# Editing a nanobody at its interface with ribonuclease VapC

Target, ribonuclease VapC: MTSIILDASALLAMLRDEPGGDKVADVLIDSHMCVVNLAEVTGHFVHNDMPPREVDAMLHPLPVTFVAADAELARVAGHLRAATSEAGLSLGDRFCLALAMREGWPAWTADRQWASVAAKIGVDVVVIR

Starting nanobody: EVQLVESGGGLVQAGGSLRLFCAASGFIFIVWMFAWLRQAPGKRREWVADIGRLGRTNYADSVKDRFTISRDNAKNTVSLQMNSLKPEDTAIYFCARRKSRAGPGETYDESDYDYWGQGTQVTVSS

Modelled complex:
Amino acid sequence: MTSIILDASALLAMLRDEPGGDKVADVLIDSHMCVVNLAEVTGHFVHNDMPPREVDAMLHPLPVTFVAADAELARVAGHLRAATSEAGLSLGDRFCLALAMREGWPAWTADRQWASVAAKIGVDVVVIR
Amino acid sequence: EVQLVESGGGLVQAGGSLRLFCAASGFIFIVWMFAWLRQAPGKRREWVADIGRLGRTNYADSVKDRFTISRDNAKNTVSLQMNSLKPEDTAIYFCARRKSRAGPGETYDESDYDYWGQGTQVTVSS
């Protein structure tokens, strides 16, 4: 019964049947995702020619709690730029980490680069593969 | 309790068709992969087909173009349509929940599956 913050890459790994996806499936009911990361996932499928209505129908029944981004979360995401930019983390990645920092929950990702920043910013990071 | 229950097996003449169903319960169906496997008398269990979370399908060469795996996320069912059946398709057919891994292999590996149904018999007469 441990809540987690889910990065776009982790959810995509599950949906695309990639390595690490089973770990995500096992905890999906306890997962939370910032709406910025939802936009990334949605955009991935639209970019790969899935009709927007089909993307929404696929994502809607998933037991992920989507969390709105407010100005405070955006400011924290911005504050993380210095600690995360050399590792190549995107703005969306920083929103995920900001939410993890706010809630005190681990952030789950498929991107190994996140491990290098975890200690700097005080966020527990689980790399799924 | 996780359950997979197969149905739709039976006796059919060579060249005929049969549709198998697998009813799933006790877990969140849409976030898992599924497979059909089969075991003929005196033989090892072999992989037949699998279907990914987004409906991507893979088939063993021996059934390609004759069998179609599908899933109905609204009804929590996996199906196997079997056409142009041959006597060598005679086997007990099992539905299984498949773990993620790179591509289908010709070699059956039990560790790739974590839950199994009881199986349904398909017998193809000449």
């Amino acid at each position: 019964m441990t809540s987690i913050i889910l990065d776009a890459s982790a959810l995509l790994a599950m949906l695309r049947d990639e390595p690490g996806g089973d770990k995500v499936a096992d905890v999906l009911i306890d997962s939370h995702m910032c709406v910025v990361n939802l936009a990334e996932v949605t955009g991935h499928f639209v970019h790969n020619d899935m009709p927007p209505r089909e993307v929404d129908a696929m994502l809607h029944p998933l037991p992920v709690t989507f969390v709105a981004a407010d100005a405070e979360l955006a400011r924290v995401a911005g504050h993380l730029r210095a600690a995360t930019s050399e590792a190549g983390l995107s703005l969306g990645d920083r929103f995920c980490l900001a939410l993890a920092m706010r809630e005190g929950w681990p952030a789950w990702t498929a991107d190994r680069q996140w491990a290098s920043v975890a200690a700097k910013i005080g966020v527990d990071v689980v790399v799924i593969r | 309790e996780v359950q997979l229950v197969e149905s739709g097996g039976g006796l059919v003449q060579a060249g005929g068709s049969l549709r198998l169903f697998c009813a799933a319960s006790g877990f969140i169906f849409i976030v898992w992969m599924f497979a059909w496997l089969r075991q003929a008398p005196g033989k090892r269990r072999e992989w037949v087909a699998d279907i990914g979370r987004l409906g991507r399908t893979n088939y063993a060469d021996s059934v390609k173009d004759r069998f179609t795996i599908s899933r109905d996320n609204a009804k929590n069912t996996v199906s196997l349509q079997m056409n142009s059946l041959k006597p060598e398709d005679t086997a007990i057919y099992f539905c299984a929940r498949r773990k993620s891994r790179a591509g289908p292999g010709e070699t059956y590996d039990e560790s790739d599956y974590d839950y199994w149904g009881q199986g349904t018999q398909v017998t193809v007469s000449s």

The site on VapC combined an acidic stretch, including D17, E18, D22 and D26, with a nonpolar surface that included M14, L15, A25, F45, M58, P61 and L62. The nanobody met it with its binding loops, CDR1, CDR2 and CDR3.

Nothing was measured in a lab: a prediction model computed the structures and judged each effect. Each design added one edit to the current lead, the best nanobody so far, and was compared with it.

## CDR3 and CDR1 along the site

The K99L variant's predicted affinity for the target decreased. In CDR3, K99 had only grazed the target's D22, and the leucine design could not be placed reliably. Opposite charges attract even without close contact, so losing a positive charge near this acidic stretch may have mattered.

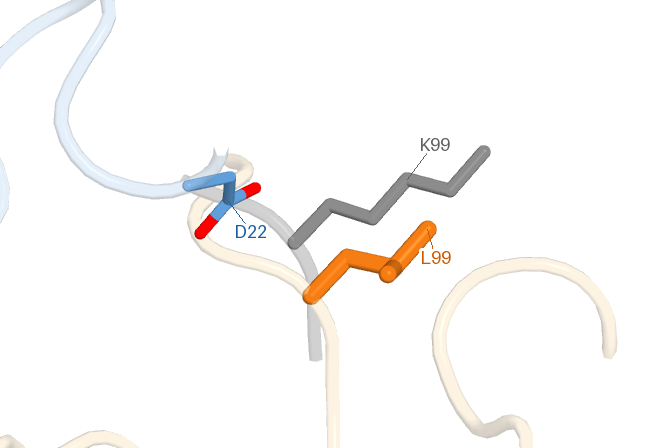
K99L beside the target's D22, with the old side chain in gray, the new one in orange and the target in blue. Here and below, any dashes link polar atoms that lie close in one sampled model; the discussion ignores those that don't recur across predictions.

The modelled grip of the S100I variant loosened. S100, also in CDR3, had hydrogen-bonded to the target's D22 through both backbone and side chain. No dependable structure emerged for the variant, but isoleucine is bulkier and lacks a hydroxyl, which probably suited this polar spot poorly.

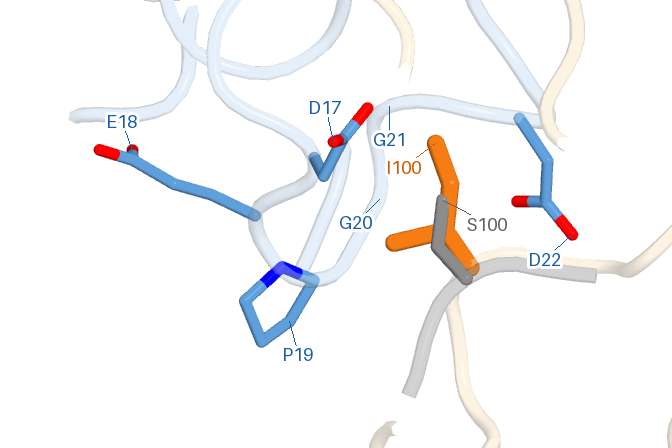
S100I with the target's residues D17 through D22.

Predicted binding deteriorated after I30W. In CDR1, I30 had rested against the target's P61 and L62. Tryptophan's broad rings may have been too large there, although the variant's placement was too uncertain to show a clash.

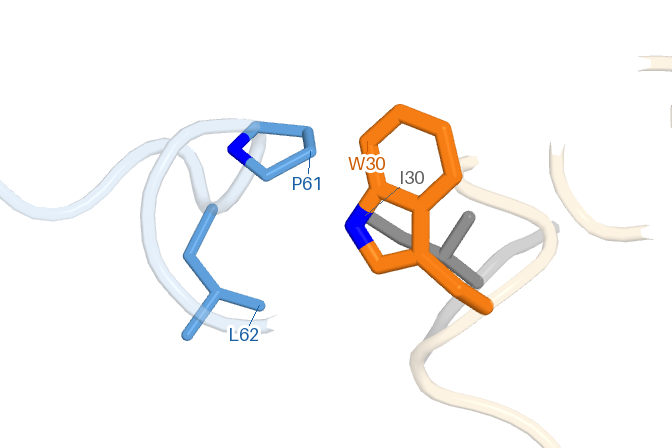
I30W with the target's P61 and L62.

Taken alone, K99H was predicted to bind less tightly than the current lead. Lysine's glancing contact with the target's D22 gave way to an uncertain arrangement. Histidine is mostly uncharged at neutral pH, so lost charge could explain both this result and the leucine one.

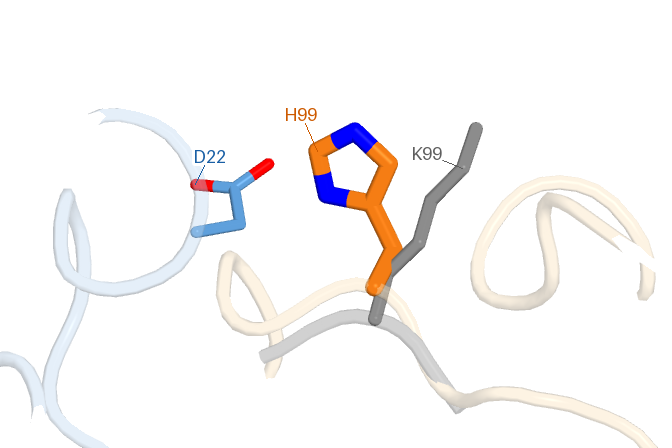
K99H with the target's D22.

## CDR2 around the target's D17

When G52N was introduced into the current lead, computed binding declined. G52 in CDR2 had just brushed the target's D17, and the variant had no trustworthy placement. Glycine fits tight spaces and unusual backbone angles, so an added side chain may have crowded the loop.

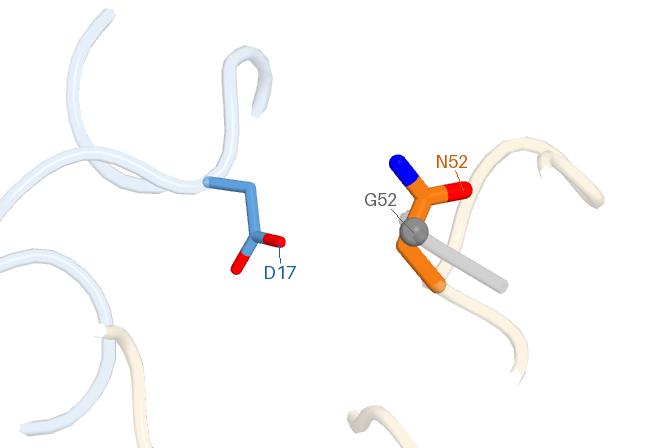
G52N with the target's D17.

R53K came out behind the current lead in the predictions. The nanobody's R53 had formed salt bridges with the target's D17 and D22, lain against M14 and D17, and hydrogen-bonded to the backbone of M14, while its own backbone bonded to D17. The lysine design could not be positioned with confidence. Lysine kept the charge, which suggested that arginine's reach and flat, hydrogen-bonding tip also mattered.

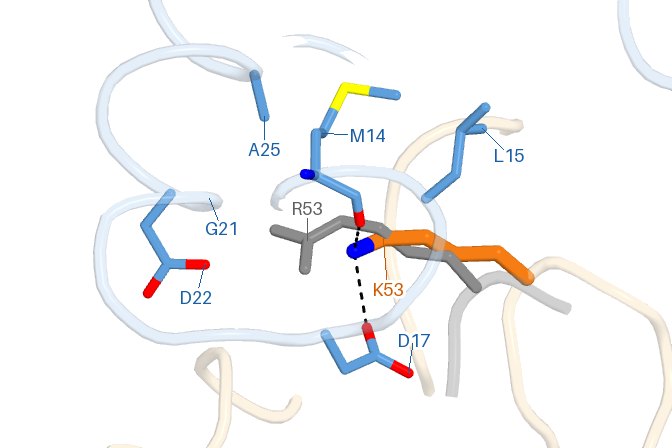
R53K among target residues including M14, D17 and D22.

The R53Q variant's predicted affinity decreased sharply, and its bound arrangement was unclear. Glutamine can donate hydrogen bonds, but it is shorter and neutral. Its inability to form salt bridges with the target's D17 and D22 plausibly explained why it cost more than lysine. The starting nanobody remained the current lead.

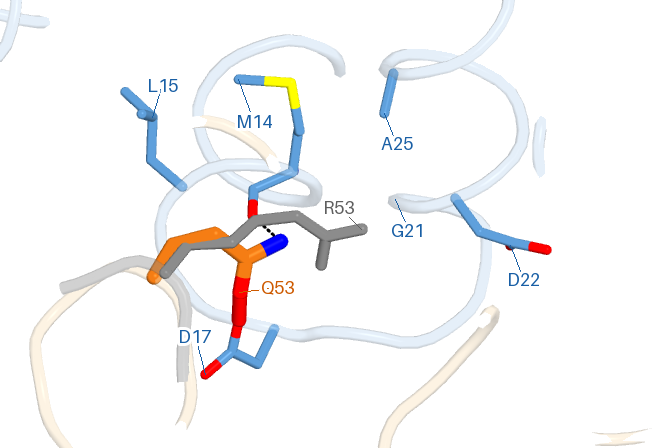
R53Q among target residues including M14, D17 and D22.

## CDR1 around the target's A25

The modelled grip of the V31A variant tightened greatly. Like valine, alanine at this CDR1 position sat against the target's M14 and A25. The new contacts appeared elsewhere: the nanobody's I28 met the target's P63, and its R53 reached the target's L15. A smaller side chain may have let the loops settle closer. V31A was carried forward into the current lead.

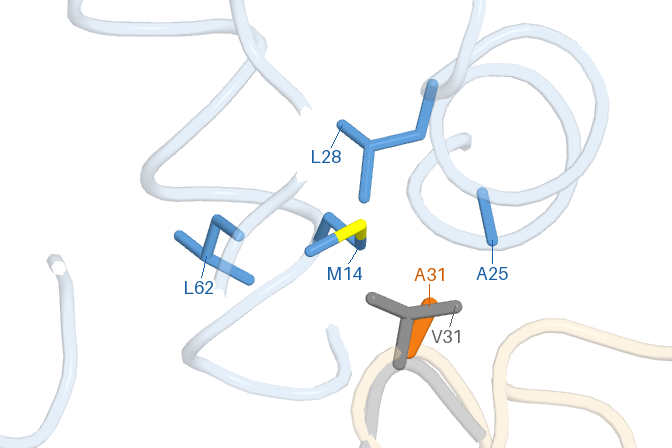
V31A with the target's M14, A25, L28 and L62.

Predicted binding improved after W32R. Tryptophan had lain across the target's D22, A25 and D26. Arginine kept the contact with A25 and formed a salt bridge with D26, so a flexible, positive side chain apparently suited this acidic helix better than an aromatic one. The current lead now carried V31A and W32R.

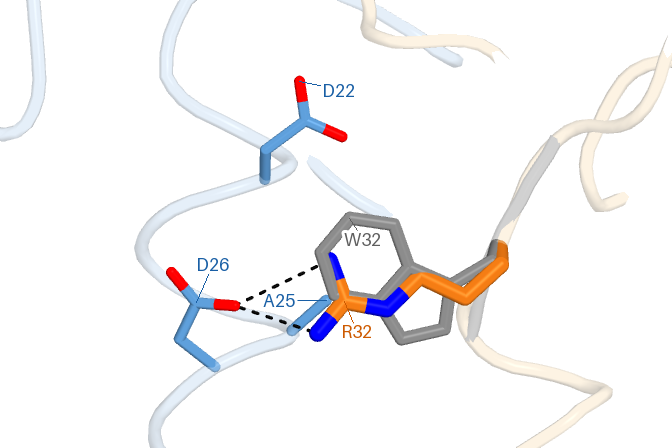
W32R with the target's D22, A25 and D26.

## CDR2 side chains

On its own, R56K was expected to bind about as tightly as the current lead. In the starting nanobody, R56 had bonded to the target's D17 and the backbone of R16, but in the current lead it had no lasting contact. Lysine made none either, which fitted the unchanged outcome. The edit was not kept.

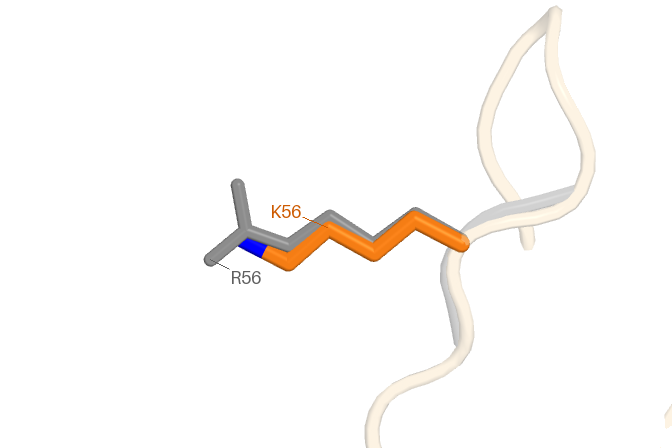
R56K, with no target residue close enough to be drawn.

When R53I was introduced into the current lead, predicted binding declined steeply. Isoleucine still touched the target's M14 and L15, and its backbone still bonded to D17, but the salt bridges and the bond to M14's backbone were gone. The nanobody's S100 also traded its backbone hydrogen bond to the target's D22 for simple packing. Nonpolar contact seemed unable to replace this polar network.

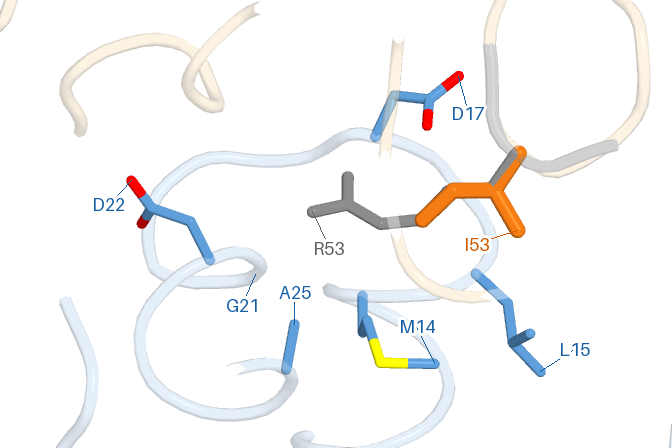
R53I among target residues including M14, L15, D17 and D22.

R53Y came out far behind the current lead in predicted binding. No reliable structure showed where tyrosine went, but its rigid, neutral ring could not have reproduced arginine's salt bridges with the target's D17 and D22, a likely reason for the loss. R53 stayed.

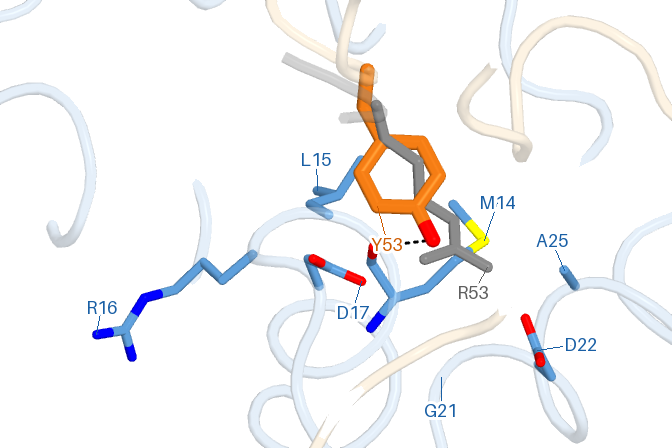
R53Y among target residues including M14, L15, D17 and D22.

## Across the three loops

The A102S variant's predicted affinity was maintained. A102 in CDR3 had only skimmed the target's P19, and serine found no consistent partner. The position seemed to contribute little, and the current lead kept alanine.

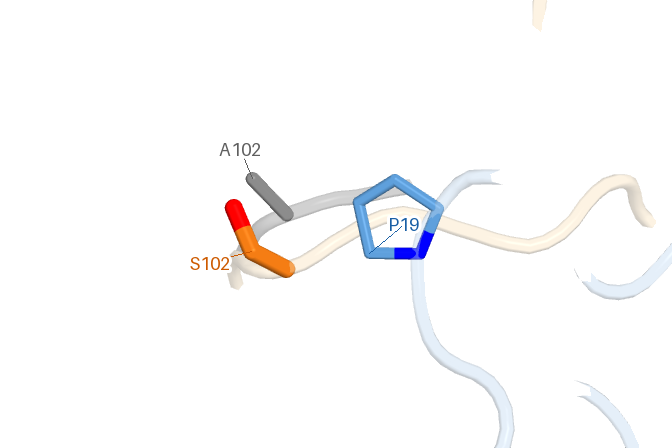
A102S with the target's P19.

The modelled grip of the R32Y variant loosened greatly. Tyrosine in CDR1 preserved the contact with the target's A25 and hydrogen-bonded to D26 and to the backbones of both residues, but the salt bridge to D26 was lost. As with tryptophan, a neutral aromatic ring fared worse than arginine, suggesting that charge mattered more here than added hydrogen bonds. R32 was retained.

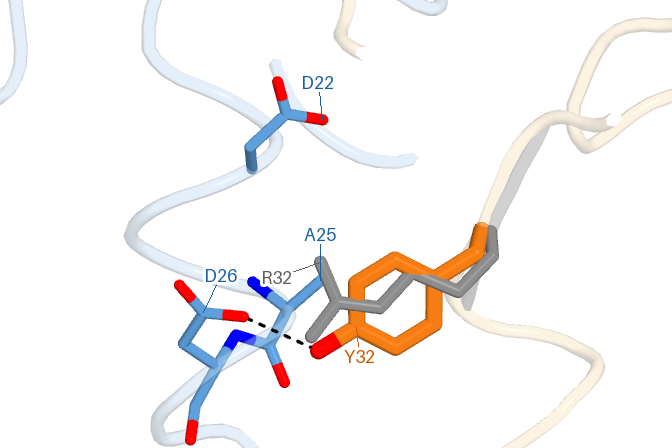
R32Y with the target's D22, A25 and D26.

Computed binding remained comparable after L54I. Leucine in CDR2 had nestled against the target's L15, F45 and M58, whereas isoleucine reached only L15 and M58. A similarly sized nonpolar side chain apparently sufficed even without F45. The current lead was unchanged.

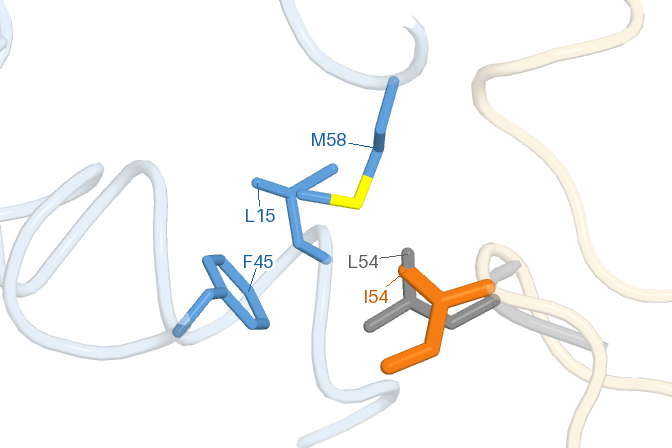
L54I with the target's L15, F45 and M58.

## The interface as a whole

The best design carried V31A and W32R. It had a confidently modelled interface and was predicted to bind far better than the starting nanobody.

Its sequence: EVQLVESGGGLVQAGGSLRLFCAASGFIFIARMFAWLRQAPGKRREWVADIGRLGRTNYADSVKDRFTISRDNAKNTVSLQMNSLKPEDTAIYFCARRKSRAGPGETYDESDYDYWGQGTQVTVSS

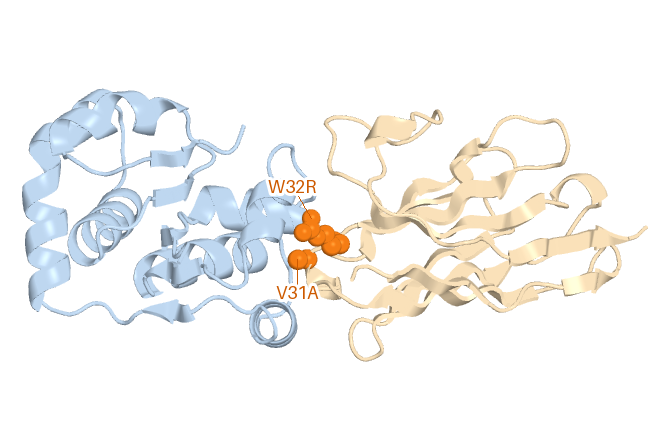
The final complex, with the target in pale blue, the nanobody in pale orange and the side chains from V31A and W32R as orange spheres.

The predictions favored a binder that met VapC's acidic stretch with well-placed positive charge. Arginine at binder position 53 engaged the target's D17, D22 and M14 backbone, and even lysine fell short there. Arginine at position 32 paired with the target's D26. In CDR3, the small, polar S100 and the positive K99, both near the target's D22, did better than the replacements tried.

Against the nonpolar surface, the predictions favored modest side chains: alanine at binder position 31, isoleucine at 30, and leucine or isoleucine at 54. Positions 56 and 102 tolerated conservative edits without benefit. The changes to avoid, by these predictions, were replacing R53, removing the charge at 32 or 99, and adding bulk at 30, 31, 52 or 100.